Designing a minibinder against a GrpB family protein

An arginine stands out from an alanine-rich helix of the target, a GrpB family protein from Burkholderiales, and the 69-residue starting minibinder offered it backbone hydrogen bonds. Every structure and outcome described here was computed, and none was measured.

Target sequence: MPTLHEAADYQPLLRQKFEQVRHRLLARWPTARIEHIGASSLPGAVSKGDLDVLMLVAPKDLEAVRMVLVDDGYTEKTDTLRTSMLCMLEAHDHAVQLVAAGSRHERDFLTFRDRLRADPHRVAEYNALKRQHAGASDADYRAAKAAFIQLVLR

Starting binder: RRRRRRRSRRRRRSRRIRRLMRRIIRRISSSGADSRSEKRRRLQKLAKQFGLDDEKYYVLYLIAFNIRF

Co-folded model of the target and the binder:
Amino acid sequence: MPTLHEAADYQPLLRQKFEQVRHRLLARWPTARIEHIGASSLPGAVSKGDLDVLMLVAPKDLEAVRMVLVDDGYTEKTDTLRTSMLCMLEAHDHAVQLVAAGSRHERDFLTFRDRLRADPHRVAEYNALKRQHAGASDADYRAAKAAFIQLVLR
Amino acid sequence: RRRRRRRSRRRRRSRRIRRLMRRIIRRISSSGADSRSEKRRRLQKLAKQFGLDDEKYYVLYLIAFNIRF
Repeated sequence: MPTLHEAADYQPLLRQKFEQVRHRLLARWPTARIEHIGASSLPGAVSKGDLDVLMLVAPKDLEAVRMVLVDDGYTEKTDTLRTSMLCMLEAHDHAVQLVAAGSRHERDFLTFRDRLRADPHRVAEYNALKRQHAGASDADYRAAKAAFIQLVLR
Repeated sequence: RRRRRRRSRRRRRSRRIRRLMRRIIRRISSSGADSRSEKRRRLQKLAKQFGLDDEKYYVLYLIAFNIRF
């Protein structure tokens, strides 16, 4: 289990880095929507310190954008969810969730983030879940996470 | 008093759902070298076997395929 960092220790730097990534992506794709997601986008959330970026593009453009990102040095993940409307790509210091605008994936990512941003008690529950499963089996952690996500998204 | 009973019933139902999701995830994880299509079919079969509705199946699908929220 990677080390969990307190929000104050990691989030200010990641907010700055997010803006740098956002400006760079918008310079190339001015009509894209670029959103900060993941634990670093949730005030008070503990995390291993990853920066996650949601990049929303028209469905017809997703494959072309993916190919340009790969040419720019991103690596397409092969061990995360991949659909015709969702592709995760990694750089050395952040990940991009490349998602078709209007898709269920967009709704899932933004609903999860926005509901947690609006509910500090839910963030505290998510932190407790992560801390409680620091030594637990992967299946136990994933099941607890699935139940929590189902509760937040319903 | 009615609100207290409703909260207690929700907590019990949530624990049951969590245990069920854990059983399904363990079965899917233990099957080894399944293709993505086989894994999805197996997950759908198990969700149906355990009586999970479409919403709970969908969240299990996201987690089983390692969506990164």

That arginine was the target's Arg142. The binder's first helix lay along the neighboring alanines, its third helix reached Arg104, Asp108 and Gln150, and its tail ran past Leu81 toward Phe109 and Phe112. Each trial altered the best design so far, the template. Substituted residues are always the binder's, and the partners they touch are the target's.

Trial 1. Valine went in place of Ile67, a tail residue resting against the target's Leu81 and Phe109. The result was a better predicted binder and became the template. Valine kept both partners, while the binder's Arg68 gained a salt bridge to Asp52 and its Phe69 reached Leu153. Trimming one carbon may have let the tail settle more comfortably without losing its hydrophobic contact.

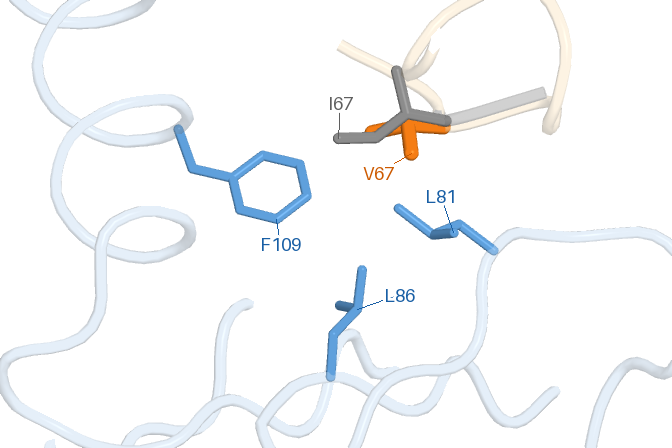
Valine in place of Ile67 near Leu81, Leu86 and Phe109, with the old side chain gray, the new one orange and target residues blue. These views use one predicted model apiece and draw its polar contacts as dashes; some don't hold up in repeat predictions, and the text doesn't count them.

Trial 2. The first helix received tyrosine in place of Arg13, which had no steady partner, and tyrosine in place of Met21, which lay against Ala143 and Ala146. The pair came out ahead in the prediction and was carried forward. Tyr13 met Arg154, and Tyr21 extended its reach to Ala147. Alanines leave a flat surface that a ring can cover well, although either substitution could account for the gain.

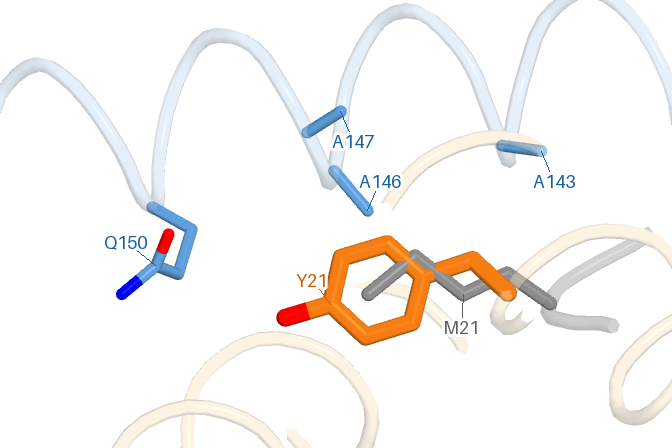
Tyrosine in place of Met21, with the target's Ala143, Ala146, Ala147 and Gln150.

Trial 3. Methionine was put in place of Arg10, which sat near the like-charged Arg122, and threonine in place of Glu55, a third-helix residue without a steady partner. Together they were expected to hurt badly, and the template stayed. Met10 only grazed Leu151, and Thr55 only grazed Arg104 and Gln150. The contacts do not explain the loss, though threonine is generally less comfortable in a helix than glutamate.

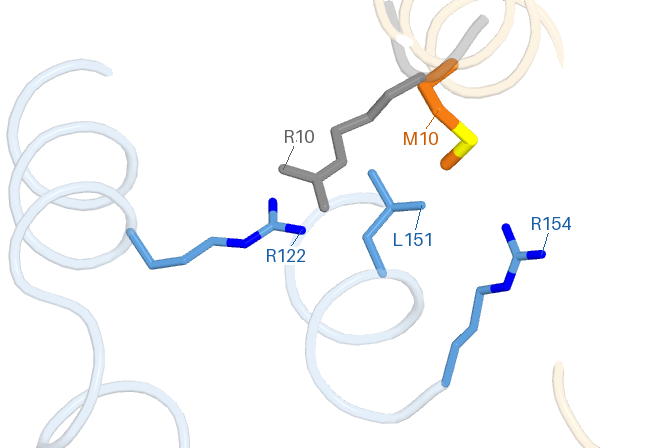
Methionine in place of Arg10, with the target's Arg122, Leu151 and Arg154.

Trial 4. Phenylalanine in place of Tyr21, which covered Ala143, Ala146 and Ala147, was combined with leucine in place of Arg26, which formed a salt bridge to Asp140. The combination was predicted to be harmless but no improvement, and was not kept. Phe21 covered the same alanines, and Leu26 leaned on Ala139. Neither the hydroxyl nor that salt bridge seemed essential.

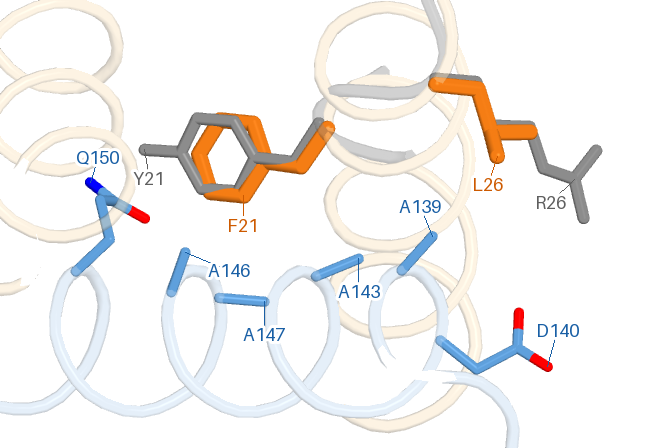
Phenylalanine in place of Tyr21 and leucine in place of Arg26, with the target's Ala139, Asp140, Ala143, Ala146 and Ala147.

Trial 5. Alanine went in place of Ile17, which touched Ala147, and phenylalanine in place of Tyr58, which lay against Arg104 and Asp108 and hydrogen-bonded to the latter. This was a far poorer predicted binder and was dropped. Ala17 merely brushed Gln150. Phe58 kept both neighbors but had no hydroxyl to offer the carboxylate. Lost packing, the lost hydrogen bond or both could be responsible.

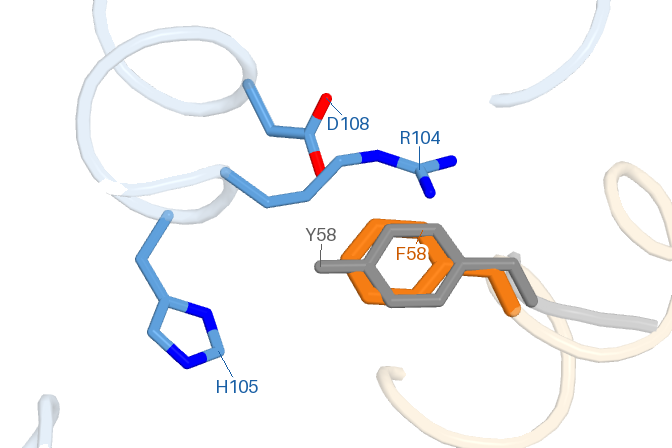
Phenylalanine in place of Tyr58, with the target's Arg104, His105 and Asp108.

Trial 6. Arginine was tried in place of Lys56, which rested against Gln150, with alanine in place of Phe69, the terminal residue nestled among Asp108, Phe109, Phe112, Ile149 and Leu153. By the model, the variant was much less likely to bind, and it was discarded. Ala69 made only glancing contacts, and Arg56 sat near the like-charged Arg154. Emptying a largely hydrophobic pocket is the likelier cause, though repulsion may have contributed.

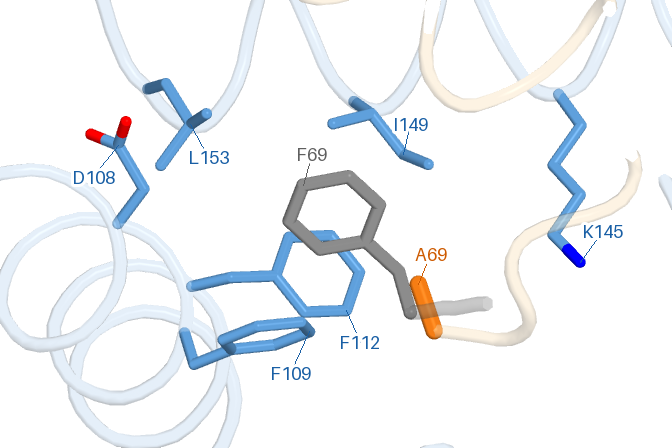
Alanine in place of Phe69, with the target's Asp108, Phe109, Phe112, Ile149 and Leu153.

Trial 7. This trial put methionine in place of Arg40, a second-helix residue that just brushed Leu81, and isoleucine in place of Lys56, next to Gln150. It came out far behind in the prediction, leaving the template unchanged. Met40 had no steady partner and Ile56 scarcely met Gln150, while the binder's Ile17 and Val59 lost contact with Ala147 and Ile149, respectively. The substitutions may have disturbed how the helices sat, but their effects cannot be separated.

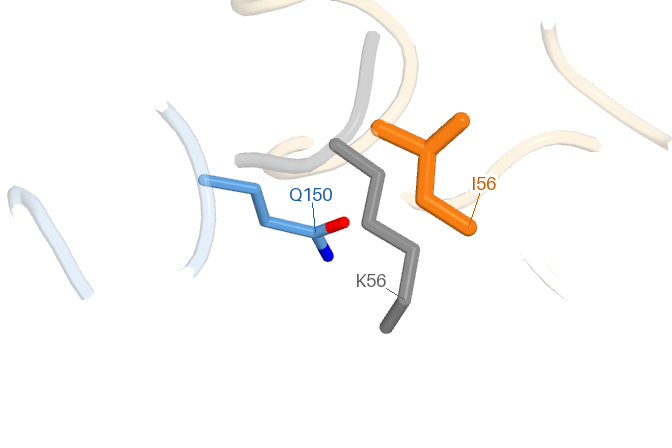
Isoleucine in place of Lys56, with the target's Gln150.

Trial 8. Phenylalanine in place of Tyr21, over the alanine patch, was now paired with glutamine in place of Ser29, which had no steady partner. The prediction was essentially unchanged, and neither was adopted. Phe21 again covered Ala143, Ala146 and Ala147, suggesting that the ring does most of the work there. Gln29 hydrogen-bonded to Asp138, perhaps offset by the loss of the bond between the binder's Ala64 backbone and Arg142.

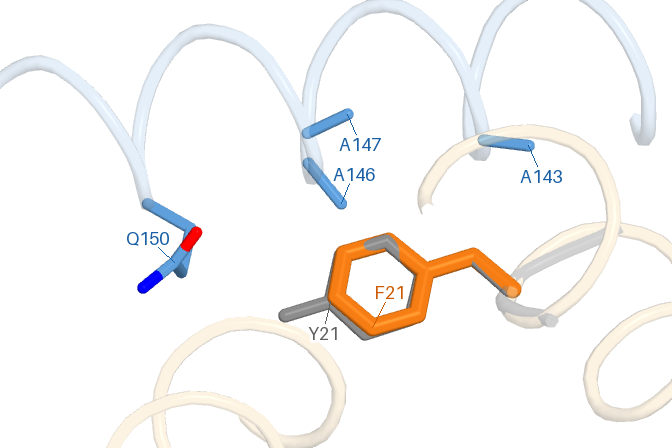
Phenylalanine in place of Tyr21, with the target's Ala143, Ala146, Ala147 and Gln150.

Trial 9. The third helix took phenylalanine in place of Tyr58, the hydrogen-bond partner of Asp108, and leucine in place of Val59, which touched Ala146, Ile149 and Gln150. The pair was predicted to be very harmful and was set aside. Leu59 kept the valine's partners, whereas Phe58 held on to Arg104 alone. Suspicion again fell on the missing hydroxyl, although the bulkier leucine was not cleared.

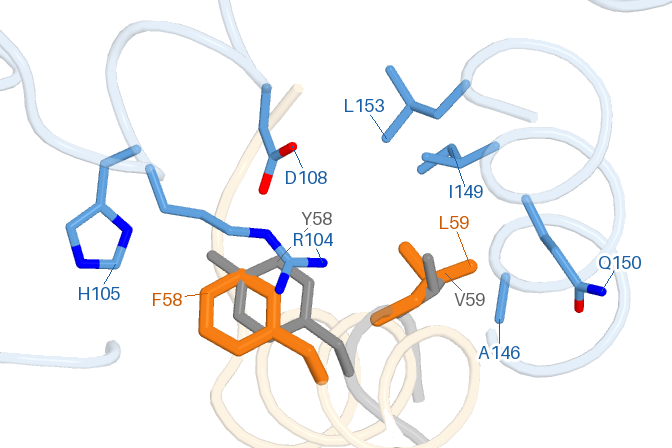
Phenylalanine in place of Tyr58 and leucine in place of Val59, with the target's Arg104, Asp108, Ala146, Ile149 and Gln150.

Trial 10. Leucine in place of Arg26, the salt-bridge partner of Asp140, came with glutamine in place of Lys56, which lay against Gln150. The variant drew level with the template in the prediction and was not kept. Leu26 again moved onto Ala139, and Gln56 only skimmed Gln150. The salt bridge may have been dispensable because the binder's Arg22 also paired with Asp140.

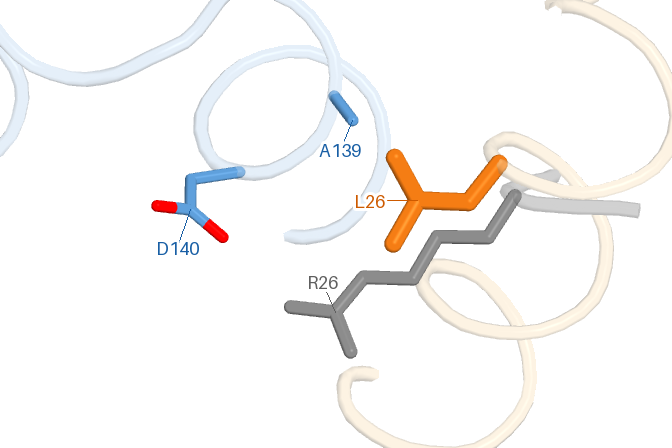
Leucine in place of Arg26, with the target's Ala139 and Asp140.

Trial 11. Alanine in place of Arg18, which lay across Ala143 and Ala144, accompanied phenylalanine in place of Tyr58, beside Arg104 and Asp108. A much poorer predicted binder resulted, so the template stood. Ala18 hardly reached the alanines. Phe58 touched Arg104, His105 and Asp108, but without a hydrogen bond. Packing alone seemed a poor replacement for that bond, though the shortened residue 18 might share the blame.

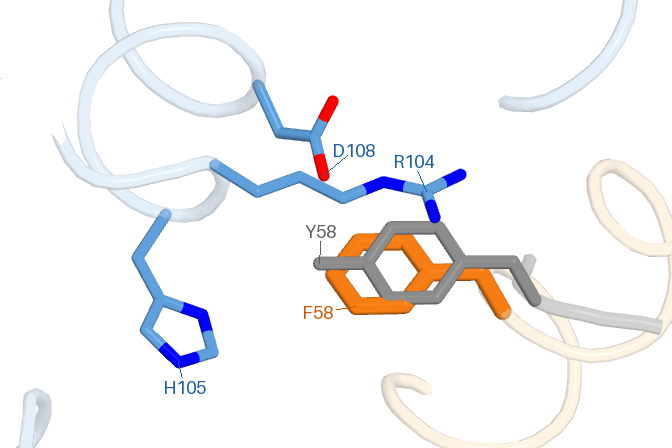
Phenylalanine in place of Tyr58, with the target's Arg104, His105 and Asp108.

Trial 12. Phenylalanine went in place of Ile63, which touched Arg142, Ala146 and Ile149, and histidine in place of Asn66, which lay against Thr80 and hydrogen-bonded to Arg142 and the Asp79 backbone. These were expected to hurt greatly and were rejected. Phe63 kept its backbone bond to Arg142, but its side chain shifted toward Lys145. His66 engaged Arg142 and let go of Asp79 and Thr80. Larger side chains may fit poorly here, where the binder spans the target's helix and loop.

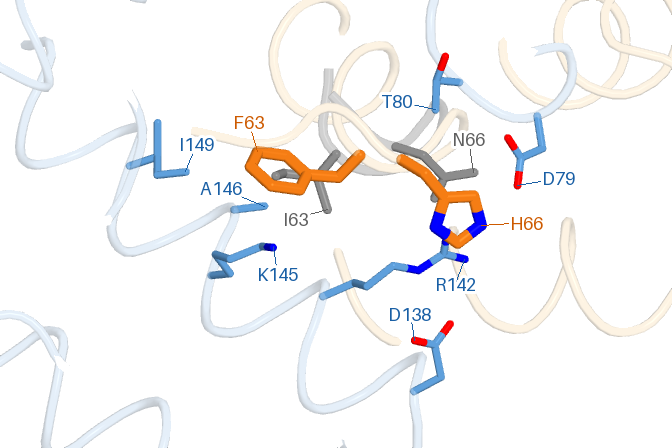
Phenylalanine in place of Ile63 and histidine in place of Asn66, with the target's Asp79, Thr80, Arg142, Lys145, Ala146 and Ile149.

Trial 13. Histidine was placed at 21 in place of the tyrosine covering the alanine patch, and methionine in place of Tyr61, which rested against Leu81. The model made this variant far less likely to bind, and it went no further. His21 no longer reached Ala147, while Met61 still met Leu81. A smaller, more polar ring probably suits the alanines less well, but losing the aromatic at 61 may also have mattered.

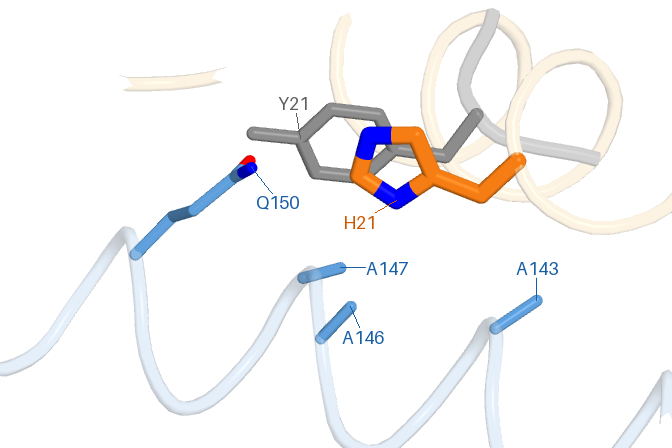
Histidine in place of Tyr21, with the target's Ala143, Ala146, Ala147 and Gln150.

Trial 14. Serine in place of Arg2, which had no steady partner, was joined by glutamine in place of Lys56, the neighbor of Gln150. The pair was predicted to be helpful and became the template. Ser2 found no partner either, and Gln56 only skimmed Gln150, so contacts do not explain the gain. Shedding positive charge from an arginine-rich binder may have helped, although the same glutamine had brought no gain alongside Leu26.

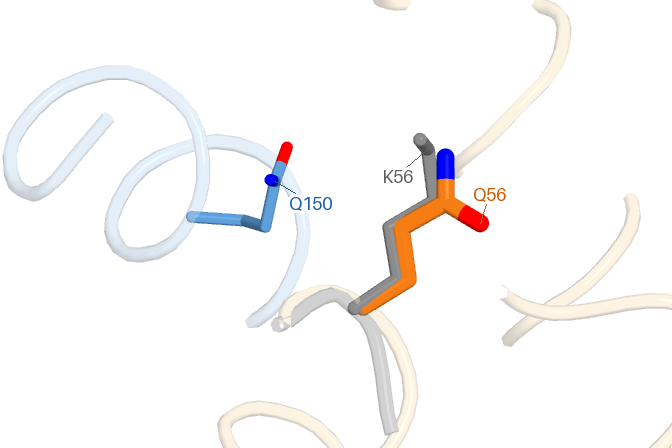
Glutamine in place of Lys56, with the target's Gln150.

Trial 15. Tyrosine went in place of Ser14, which hardly reached Ala147 and Leu151, and glutamate in place of Gln56, in light contact with Gln150. The variant came out ahead in the prediction, and both were carried forward. Tyr14 lay against Ala147, Phe148 and Leu151, and Glu56 settled against Gln150. The ring plausibly covered hydrophobic surface that serine had left bare, and a negative charge may suit the vicinity of Arg154. Neither was tested alone.

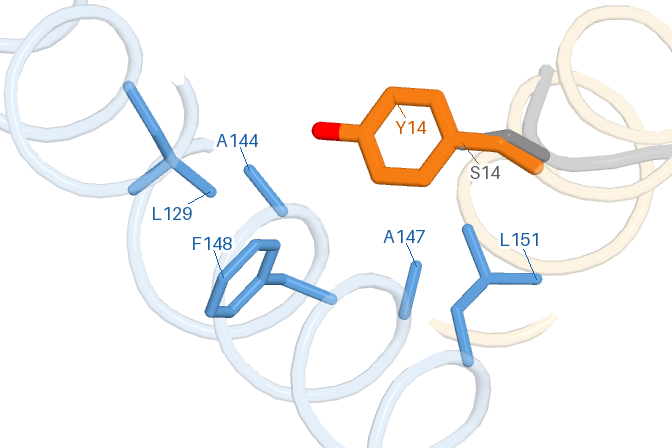
Tyrosine in place of Ser14, with the target's Ala144, Ala147, Phe148 and Leu151.

Trial 16. Isoleucine was tried in place of Arg4, which had no steady partner, with serine in place of Arg18, which lay along Ala143, Ala144 and Ala147. The changes were predicted to be harmless, without benefit, and were not kept. Ile4 stayed clear of the target, Ser18 only grazed the alanines, and the binder's Arg22 lost its salt bridge to Asp140. A long side chain at 18 thus seemed optional, pointing back to Phe58 in trial 11.

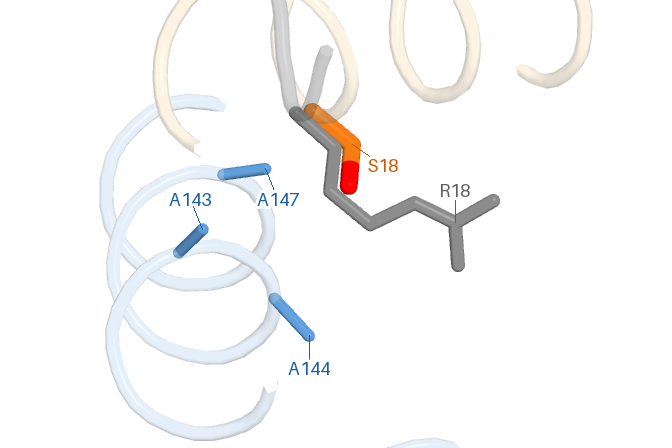
Serine in place of Arg18, with the target's Ala143, Ala144 and Ala147.

Trial 17. Leucine in place of Arg36, which brushed Thr78, Thr80 and Arg82 from the second helix, was paired with methionine in place of Tyr58, which touched Arg104 and bonded to Asp108. The design fell far behind in the prediction and was dropped. Leu36 made only faint contacts. Met58 still touched Arg104 but, like phenylalanine, could not donate a side-chain hydrogen bond to Asp108, a plausible common cause.

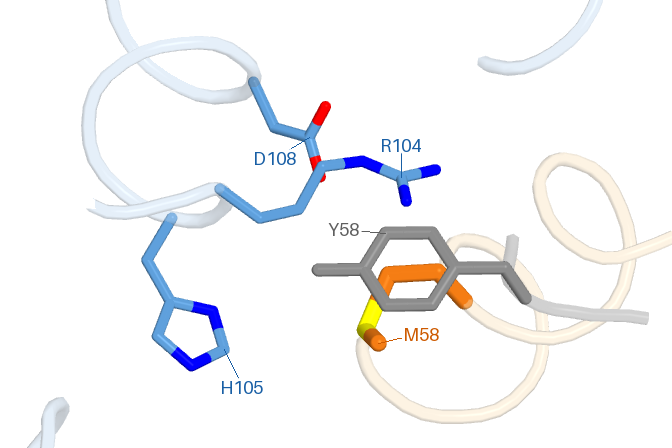
Methionine in place of Tyr58, with the target's Arg104, His105 and Asp108.

Trial 18. Lysine went in place of Arg26, which paired with Asp140, together with leucine in place of Arg36, at the edge of the target's Thr78 to Arg82 loop. This was neither a better nor a poorer predicted binder, and the template remained. Lys26 lay against Ala139 without the salt bridge, and Leu36 had no steady partner. Since Leu36 was tolerated here, Met58 was the probable cause of the loss in trial 17.

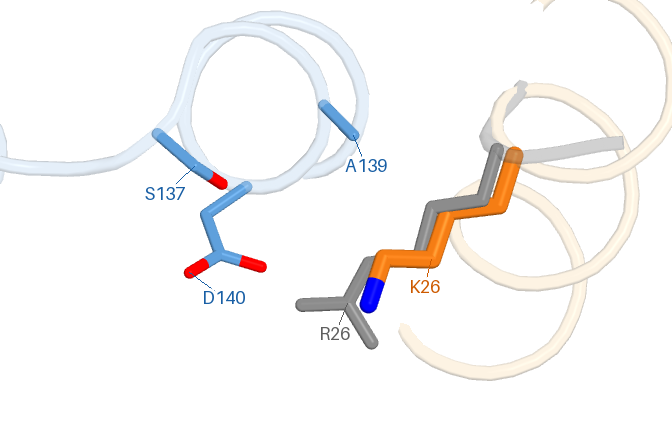
Lysine in place of Arg26, with the target's Ser137, Ala139 and Asp140.

Trial 19. Leucine was put in place of Ile17, which touched Ala147, and glutamine in place of Phe65, which lay against Leu81 and shared a backbone hydrogen bond with it. The pair was expected neither to help nor to hurt, and was not adopted. Leu17 touched Ala147 and Gln150, and Gln65 preserved both interactions with Leu81. A bond between backbones needs no particular side chain, which may explain the tolerance.

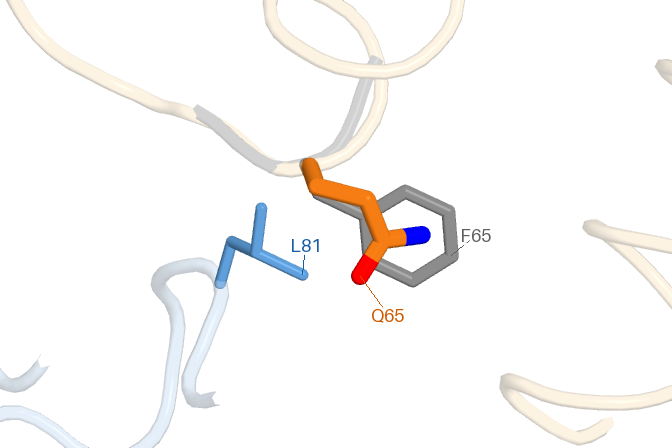
Glutamine in place of Phe65, with the target's Leu81.

The best design overall was the template from trial 15, carrying Ser2, Tyr13, Tyr14, Tyr21, Glu56 and Val67. It was a far better predicted binder than the starting design, and its interface was modelled with confidence.

Final binder: RSRRRRRSRRRRYYRRIRRLYRRIIRRISSSGADSRSEKRRRLQKLAKQFGLDDEEYYVLYLIAFNVRF

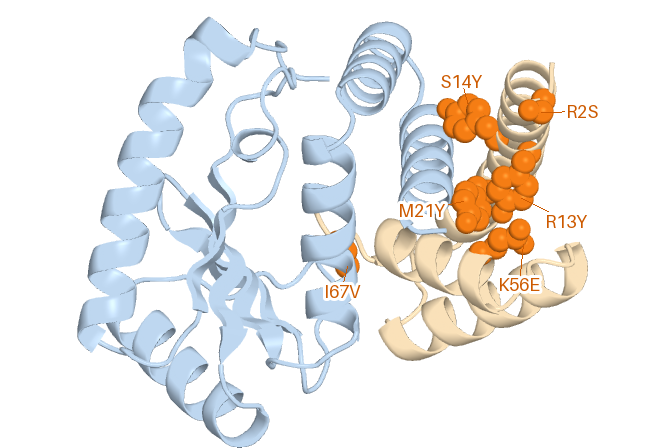
The whole final complex, with the target pale blue, the binder pale orange and side chains that differ from the start as orange spheres.

The predictions favored aromatic rings along the binder's first helix: tyrosine at 13 against the target's Gln150, Leu151 and Arg154, tyrosine at 14 over Ala147, Phe148 and Leu151, and tyrosine or phenylalanine at 21 over the alanine patch. In the third helix they favored Tyr58, whose hydroxyl reached the target's Asp108, with compact branched side chains at 59 and 63 against Ala146 and Ile149. The binder's Glu55 paired with Arg104, and its Glu56 lay beside Gln150. In the tail, the favored arrangement had Asn66 bridging the target's Asp79 and Arg142, Val67 against Leu81 and Phe109, Arg68 paired with Asp50 and Asp52, and Phe69 filling the hydrophobic pocket. Binder positions 4, 18, 26, 29, 36 and 65 appeared more forgiving.

The predictions argued most consistently against removing the hydrogen-bond donor at 58. With less certainty, because those substitutions came in pairs, they also disfavored shrinking Phe69, placing histidine at 21, putting arginine or isoleucine at 56, and enlarging the side chains at 59, 63 and 66.